# Substitutions at the Interface Between a Nanobody and a MoaD/ThiS Family Protein

The target was a MoaD/ThiS family protein from a Gammaproteobacteria bacterium, and the binder was a nanobody. Residues are numbered sequentially along each chain.

Target sequence: MAVVILQSDFARRHTGGQTTLEVNASDYGSLLAVLDRRYPGLAVSLGVGMAVAIDGEIFPTPLLQAVGPDSEVHFLPVIGGG

Starting binder sequence: QVQLVESGGGLVQPGGSLRLSCAASGISFIIIAMGWYRQAPGKQRELVARSLSTGRTKYADSVKGRFTISRDNDKSTVYLQMNSLKPEDTAVYYCNILPYSEAYRGLGHSWGQGTQVTVSS

In silico complex, binder last:
Amino acid sequence: MAVVILQSDFARRHTGGQTTLEVNASDYGSLLAVLDRRYPGLAVSLGVGMAVAIDGEIFPTPLLQAVGPDSEVHFLPVIGGG
Amino acid sequence: QVQLVESGGGLVQPGGSLRLSCAASGISFIIIAMGWYRQAPGKQRELVARSLSTGRTKYADSVKGRFTISRDNDKSTVYLQMNSLKPEDTAVYYCNILPYSEAYRGLGHSWGQGTQVTVSS
């Protein structure tokens, strides 16, 4: 299963404090759908003010990016944005 | 400020081995990824190997089974063990990191100066 890694403050507010989530998905869009079903509203929260790193690479438009069973997905708060 | 110093490059015959080292300093944050890239003259820089925050690894198809990435216990030094070297592996090898706190500001990866690897008979 792919692993999703969240910041502690975000996890405290949205996932009951779980910062590491295992998700079975084949792409970023499907990964968001699984997360939103597990935590209703999470996909919207993850779509605002976040950068996405998949396997150590930042993707500005990750929706169709492949996610594998060994993938690591980081959601990173955007700082300094105007 | 992160500083990266690559070492271990050199001239080697086909079939030989080298071990590259990258010493990172100035790290006060979590590192999402550490890796090795290479660039041959006139070519684009390409990923060789990457170690992710969970210890998962990624390799370019051209080096699988021949190269091994590893990190030491404090995660401030990354190594690339290169075995069965071929002339096509000739390039400048760069280490790089993607820090957690700097990832989304457009700063991206931090790069070192590189170390030359030359494979010729």

Structures and binding outcomes alike were computed from modelled complexes of the two proteins, not measured.

## L52D and K58T

The first mutant changed two CDR2 residues of the binder, L52D and K58T. Carrying both, the binder was predicted to be impaired in binding relative to the starting design, which remained the current lead. L52 had packed against the target's D55 and E72, while K58 had formed a salt bridge with D55. The mutant's own contacts were not modelled reliably. Placing an aspartate near two acidic target residues while removing a lysine probably made the local charge unfavourable, although the two effects cannot be separated.

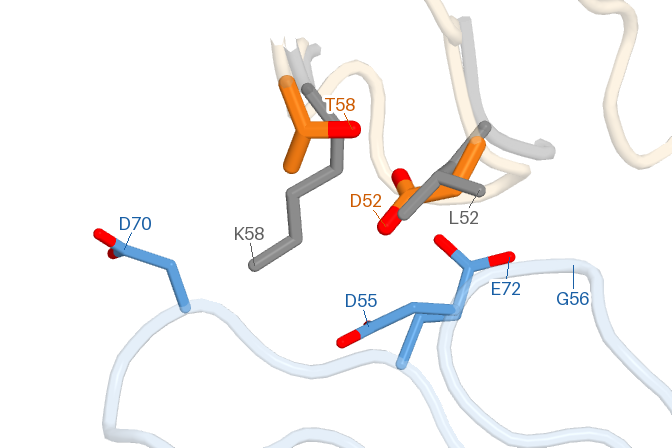
Close-up of L52D and K58T laid onto the earlier design's pose, with the old side chains in gray, the new ones in orange and the target's D55, G56, D70 and E72 in blue. These views use one predicted model apiece and draw its polar contacts as dashes; a bond that most other predictions lack is treated as absent in the text.

## T54N and Y104R

The next mutant combined T54N in CDR2 with Y104R in CDR3. With both in the sequence, affinity was predicted to be lower, and the current lead was kept. T54 had hydrogen-bonded to the target's E72 through both its backbone and its side chain, and had packed against it. Y104 had packed on V78 and I79 and hydrogen-bonded to the backbone of I79. No dependable placement was obtained for either new residue. Exchanging an aromatic ring for a charged chain beside V78 and I79 may have contributed.

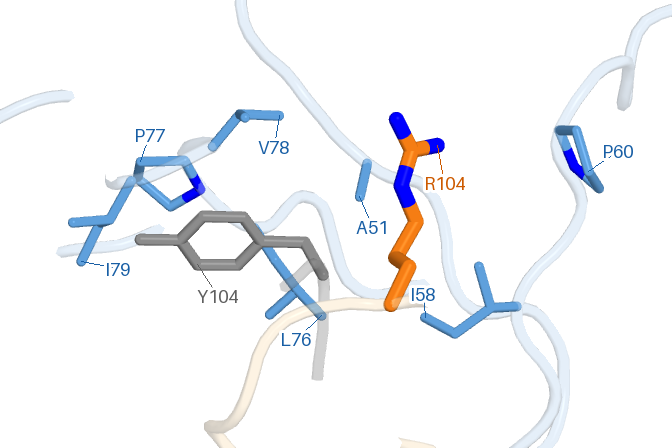
Close-up of Y104R laid onto the earlier design's pose, with the target's A51, I58, P60, L76, P77, V78 and I79.

## I32M, T54R and L98N

This mutant carried one substitution in each CDR: I32M, T54R and L98N. Together they were expected to lower affinity for the target, so the current lead stood. I32 had packed on the target's H74 and L76, T54 had bonded to E72, and L98 had packed on G56 and I58. The mutant's interface could not be modelled with confidence. The polar asparagine was probably a poor replacement for leucine beside I58, but the share of each substitution remained unknown.

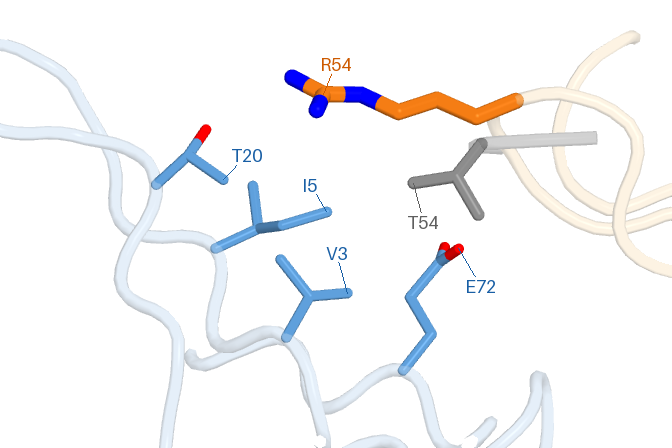
Close-up of T54R laid onto the earlier design's pose, with the target's V3, I5, T20 and E72.

## L98I and Y100A

Two CDR3 residues were changed here, L98I and Y100A. Carrying both, the binder was predicted to be about unchanged in binding relative to the current lead, which was retained. I98 made only slight contact with the target's G56, where L98 had packed on G56 and I58. A100 kept only marginal contact with Q7 and L76, and the tyrosine's hydrogen bond to Q7 was gone. R56 of the binder gained a hydrogen bond to the backbone of the target's S71, which may have offset part of the loss.

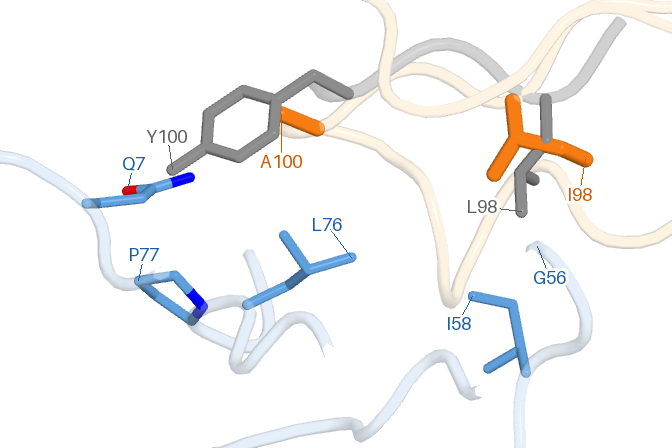
Close-up of L98I and Y100A, with the target's Q7, G56, I58, L76 and P77.

## I32N and R50G

This mutant paired I32N in CDR1 with R50G in CDR2. Once both were in the sequence, affinity was predicted to be lower, and the current lead did not change. I32 had supplied hydrophobic packing on the target's H74 and L76. R50 had formed a salt bridge with E57, hydrogen-bonded to the backbone of D55 and packed on G56. The new contacts were uncertain, but glycine has no side chain with which to replace any of the arginine's interactions.

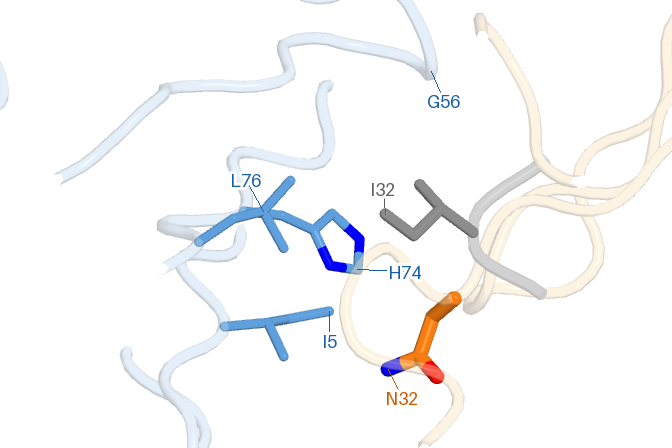
Close-up of I32N, with the target's I5, G56, H74 and L76.

## S53G and Y100L

S53G in CDR2 was combined with Y100L in CDR3. The pair was expected to lower affinity for the target, and the current lead was kept. S53 had hydrogen-bonded to the target's E72 through its backbone and to E72 and H74 through its side chain. Y100 had packed on Q7 and L76 and hydrogen-bonded to Q7. Both substitutions removed a side-chain hydroxyl, a plausible cost at these polar contacts, though the mutant's interface was not resolved with confidence.

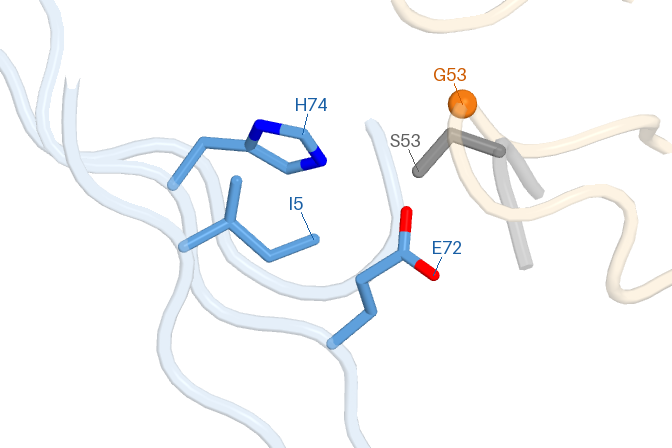
Close-up of S53G, with the target's I5, E72 and H74.

## R50K and L52K

Two CDR2 residues became lysine in this mutant, R50K and L52K. Carrying them, the binder was predicted to be impaired in binding relative to the current lead, which was retained. R50 had engaged the target's D55, G56 and E57, and L52 had packed on D55 and E72. Although lysine's positive charge might seem suited to these acidic residues, the prediction gave no sign of a benefit. No trustworthy contacts were available to show why, and the two substitutions were not separated.

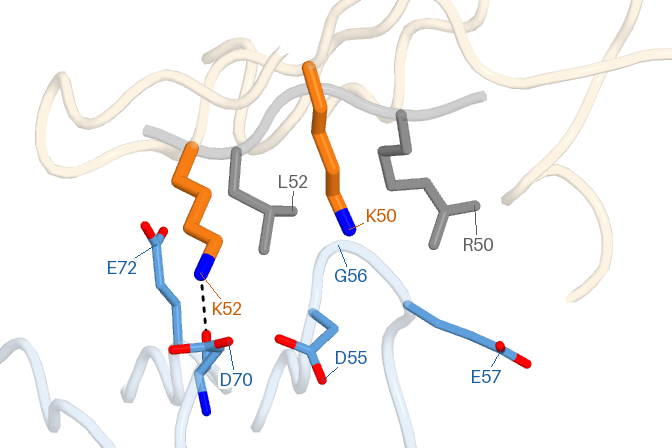
Close-up of R50K and L52K, with the target's D55, G56, E57, D70 and E72.

## S53R

A single CDR2 substitution, S53R, was made next. Once it was in the sequence, affinity was predicted to be higher, and this mutant became the current lead. S53 had used its side chain to hydrogen-bond to the target's E72 and H74. R53 lost those bonds but kept the backbone hydrogen bond to E72 and packed on H74. The larger side chain probably offered more contact surface at H74, and its positive charge may also have suited the acidic surroundings.

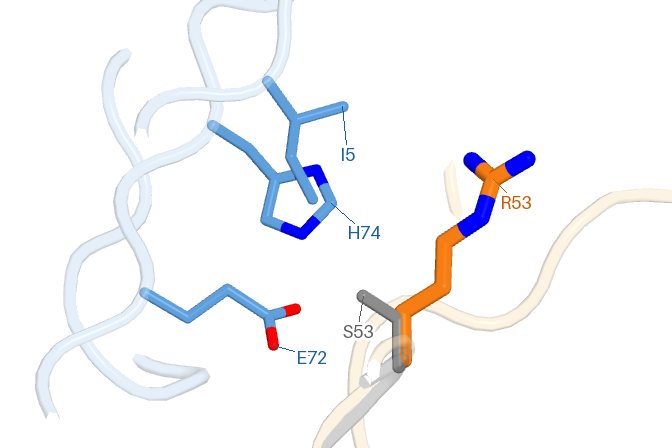
Close-up of S53R, with the target's I5, E72 and H74.

## R50V and Y104I

On the S53R background, R50V in CDR2 was combined with Y104I in CDR3. The pair was expected to lower affinity for the target by a large margin, and the S53R binder stayed the current lead. R50 had hydrogen-bonded to the backbone of the target's D55 and packed on G56, while Y104 had packed on I79. The replacements had no reliable modelled contacts. Valine cannot reproduce arginine's charge or hydrogen bonding, which may account for part of the loss.

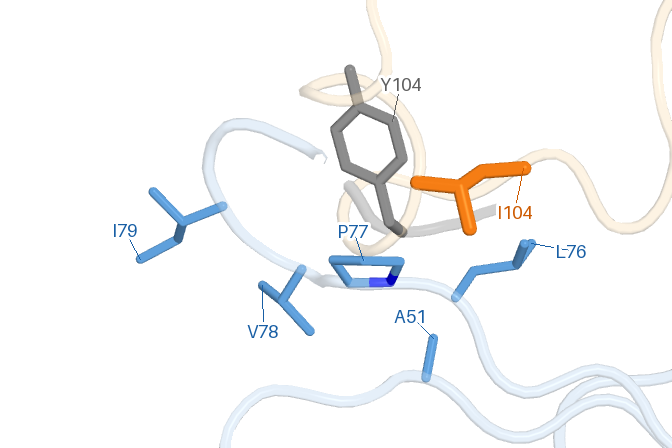
Close-up of R50V's partner substitution Y104I, with the target's A51, L76, P77, V78 and I79.

## R56N

R56N was tested alone in CDR2. Carrying it, the binder was predicted to be far more weakly bound than the current lead, which was kept. The side chain of R56 had packed on the target's V3 and D70 and hydrogen-bonded to the backbone of D70. The position of N56 was not modelled with confidence. Asparagine is shorter and uncharged, so it was probably unable to replace the arginine's reach and its charge beside D70.

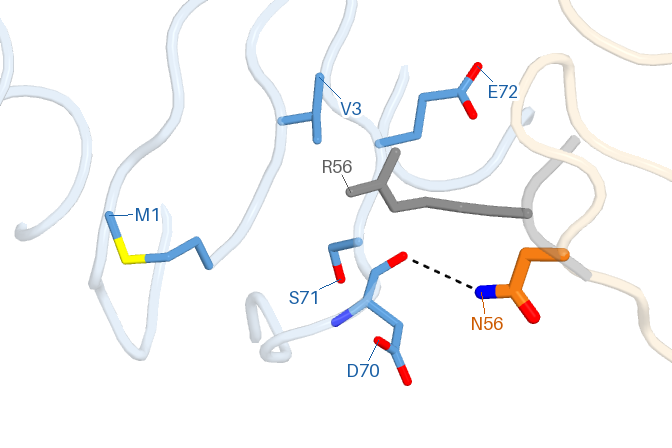
Close-up of R56N, with the target's M1, V3, D70, S71 and E72.

## I32E and T54N

This mutant joined I32E in CDR1 to T54N in CDR2. Once both were in the sequence, affinity was predicted to be much lower, leaving the current lead in place. I32 had packed on the target's H74 and L76, and T54 had packed on and hydrogen-bonded to E72. The new arrangement was uncertain. A charged glutamate was probably unsuited to the hydrophobic contact with L76, but the contribution of T54N could not be isolated.

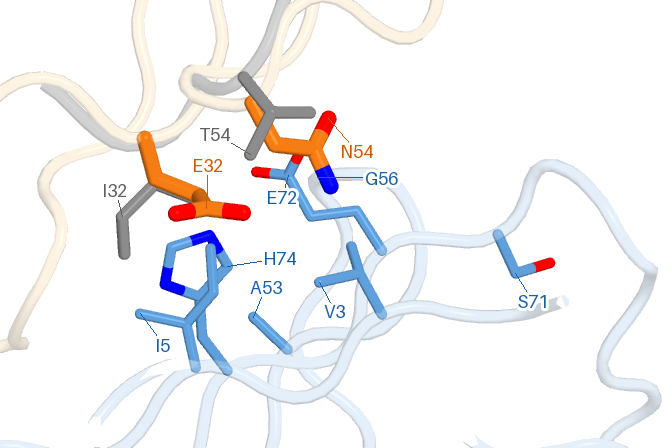
Close-up of I32E and T54N laid onto the earlier design's pose, with the target's V3, I5, A53, G56, S71, E72 and H74.

## R105G, G106Y and L107I

Three neighbouring CDR3 residues, none in steady contact with the target, were changed together: R105G, G106Y and L107I. The set was expected to raise affinity for the target, and it was carried forward as the current lead. Y106 packed on the target's A51, I58, L76 and V78 and formed a backbone-to-backbone hydrogen bond with P77. Y100 also gained packing on P77. In exchange, Y104 lost its packing on I79, and H109 lost a hydrogen bond to the backbone of G56. The new aromatic contacts probably helped, though the three substitutions were not tested apart.

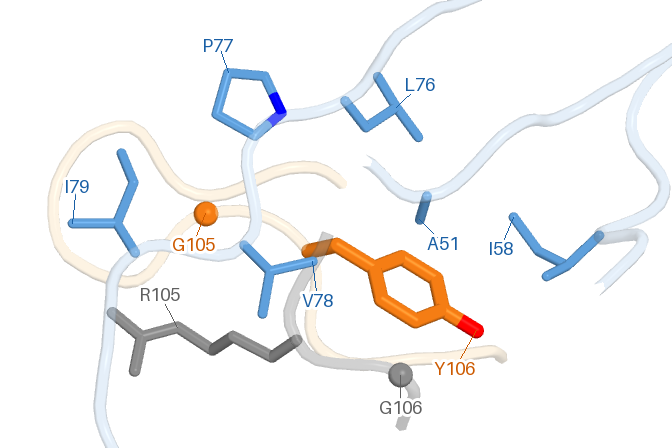
Close-up of R105G and G106Y, the old binder laid onto the new pose, with the target's A51, I58, L76, P77, V78 and I79.

## A33G

The CDR1 substitution A33G was made alone. Carrying it, the binder was predicted to be impaired in binding relative to the current lead, which was retained. A33 had only grazed the target's G56, and G33 lost even that contact. R50 also stopped packing on G56, and Y100 on Q7. Removing one methyl group may therefore have disturbed neighbouring contacts more than its own small contact would suggest.

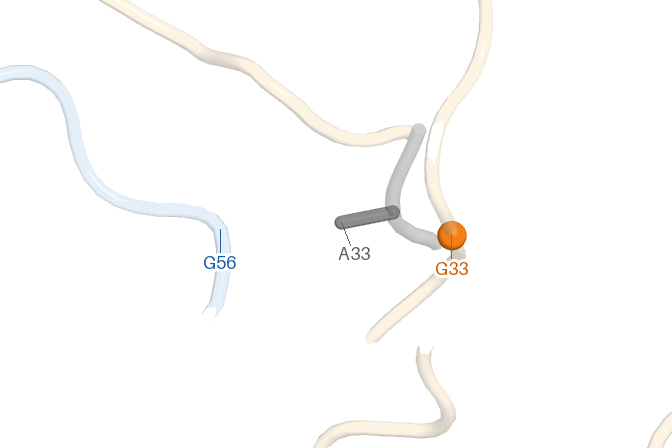
Close-up of A33G, with the target's G56.

## T54R, R56K and Y100Q

This mutant combined T54R and R56K in CDR2 with Y100Q in CDR3. With all three in the sequence, affinity was predicted to be much lower, so the current lead persisted. T54 had bonded to the target's E72, R56 had engaged V3 and D70, and Y100 had packed on Q7, L76 and P77. The replacement contacts were not dependable. Glutamine lacks tyrosine's aromatic ring, a likely handicap there, but the loss cannot be assigned to any one substitution.

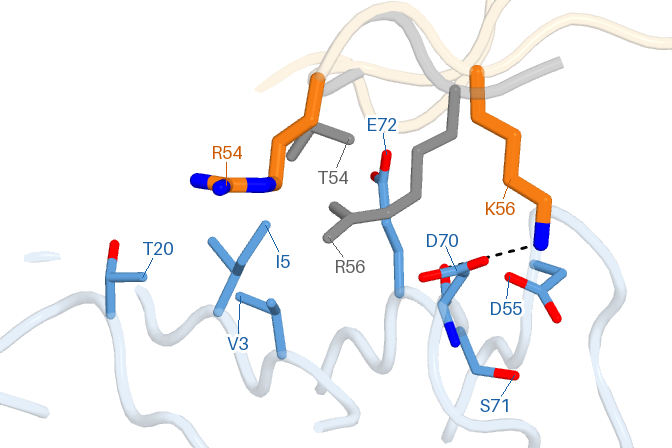
Close-up of T54R and R56K, with the target's V3, I5, T20, D55, D70, S71 and E72.

## I32L

I32L was a single, conservative substitution in CDR1. It was expected to lower affinity for the target, and isoleucine was kept in the current lead. L32 still packed on the target's H74 and L76, and R50 even gained a salt bridge with E57. The listed contacts therefore do not explain the loss; a subtle difference in side-chain shape is possible.

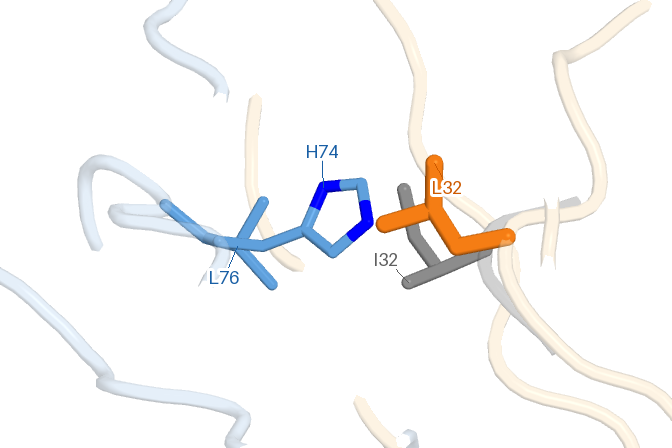
Close-up of I32L, with the target's H74 and L76.

## L98I

L98I was now tested alone in CDR3. Carrying it, the binder was predicted to be impaired in binding relative to the current lead, which remained unchanged. I98 packed on the target's G56 and I58 just as L98 had, and A33 gained packing on G56. Again, the contacts offer no clear reason for the loss.

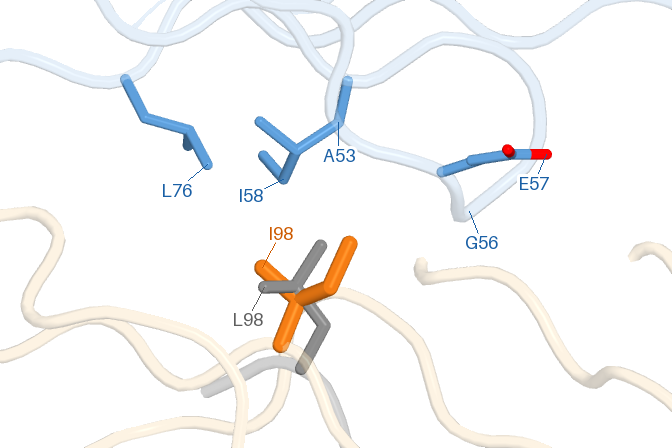
Close-up of L98I, with the target's A53, G56, E57, I58 and L76.

## P99G and Y106V

Two CDR3 residues were changed in this mutant, P99G and Y106V. Once both were in the sequence, affinity was predicted to be much higher, and the mutant became the current lead. Neither P99 nor G99 touched the target steadily. V106 gave up all of Y106's contacts with A51, I58, L76, P77 and V78, while Y100 gained a hydrogen bond to the backbone of P77. That bond may have helped, but it hardly explains so large a gain, and the two substitutions were not separated.

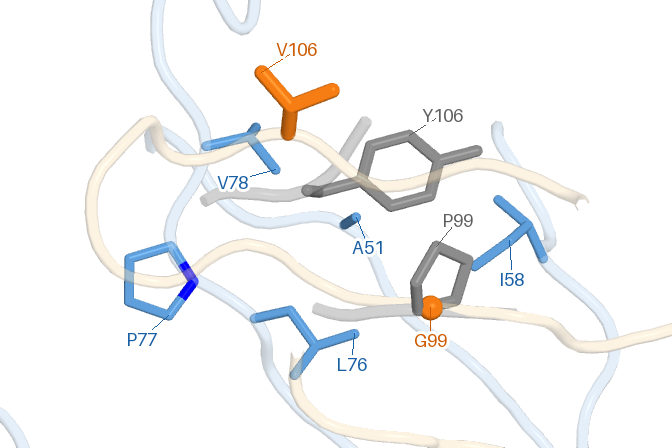
Close-up of P99G and Y106V, with the target's A51, I58, L76, P77 and V78.

## L52R

The last mutant carried L52R in CDR2. It was expected to lower affinity for the target greatly, and it was not carried forward. R52 retained packing on the target's D55 and E72 and added a salt bridge with D55 and a hydrogen bond to the backbone of D70. R56 also gained a hydrogen bond to the backbone of S71. However, K58 lost both its packing and its salt bridge with D55, probably because two positive side chains now competed for one acidic partner.

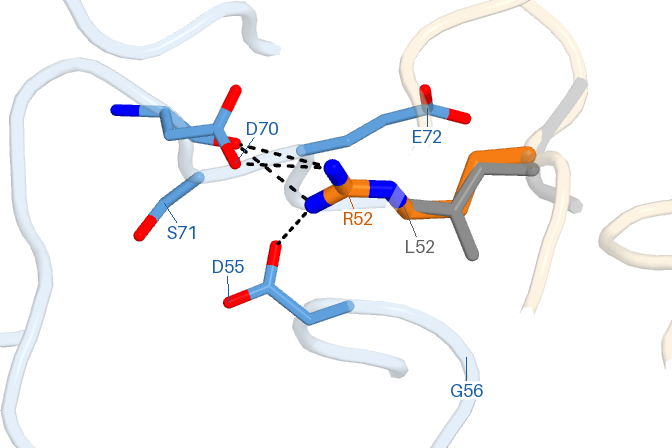
Close-up of L52R, with the target's D55, G56, D70, S71 and E72.

## The Final Design

The best predicted binder was the P99G and Y106V mutant, which also carried S53R, R105G and L107I, and was predicted to bind far better than the starting design.

Final binder sequence: QVQLVESGGGLVQPGGSLRLSCAASGISFIIIAMGWYRQAPGKQRELVARSLRTGRTKYADSVKGRFTISRDNDKSTVYLQMNSLKPEDTAVYYCNILGYSEAYGVIGHSWGQGTQVTVSS

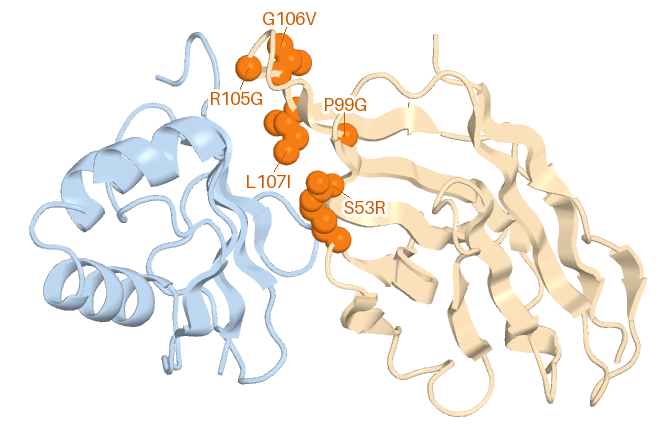
The whole final complex, with the target in pale blue, the binder in pale orange and the side chains that differ from the start as orange spheres.

## What This Target Wants From a Binder

The predictions favor a CDR2 that meets the target's acidic patch with positive charge in particular places. R56, beside V3 and D70, has the clearest support, since R56N alone was predicted to be very costly. Arginine at 53, packed on H74, was favored over serine. R50 and K58 are best kept for their contacts around D55, though their replacements were tested only in combination. More positive charge is not always better: L52R was strongly disfavored despite its added contacts, so a hydrophobic leucine is preferred at 52. T54, bonded to E72, also merits keeping, with the same caution about combined substitutions.

Around H74, L76, G56 and I58, the predictions favor I32 and L98. Even the close replacements I32L and L98I were disfavored when tested alone, although L98I with Y100A had earlier left the prediction about level. A33 is preferred over glycine. Polar or charged residues at 32 and 98 are best avoided, although they were never tested singly.

In CDR3, Y100 appears useful in the final design, where it contacts Q7, L76 and P77, but its importance in isolation remains open. The final loop also places G105 in a backbone-to-backbone hydrogen bond with I79 and packs I107 on I58 and L76. Valine at 106 makes no steady contact, yet it belongs to the most favored combination. Here the predictions favor the loop as a whole over the number of contacts made by any one residue.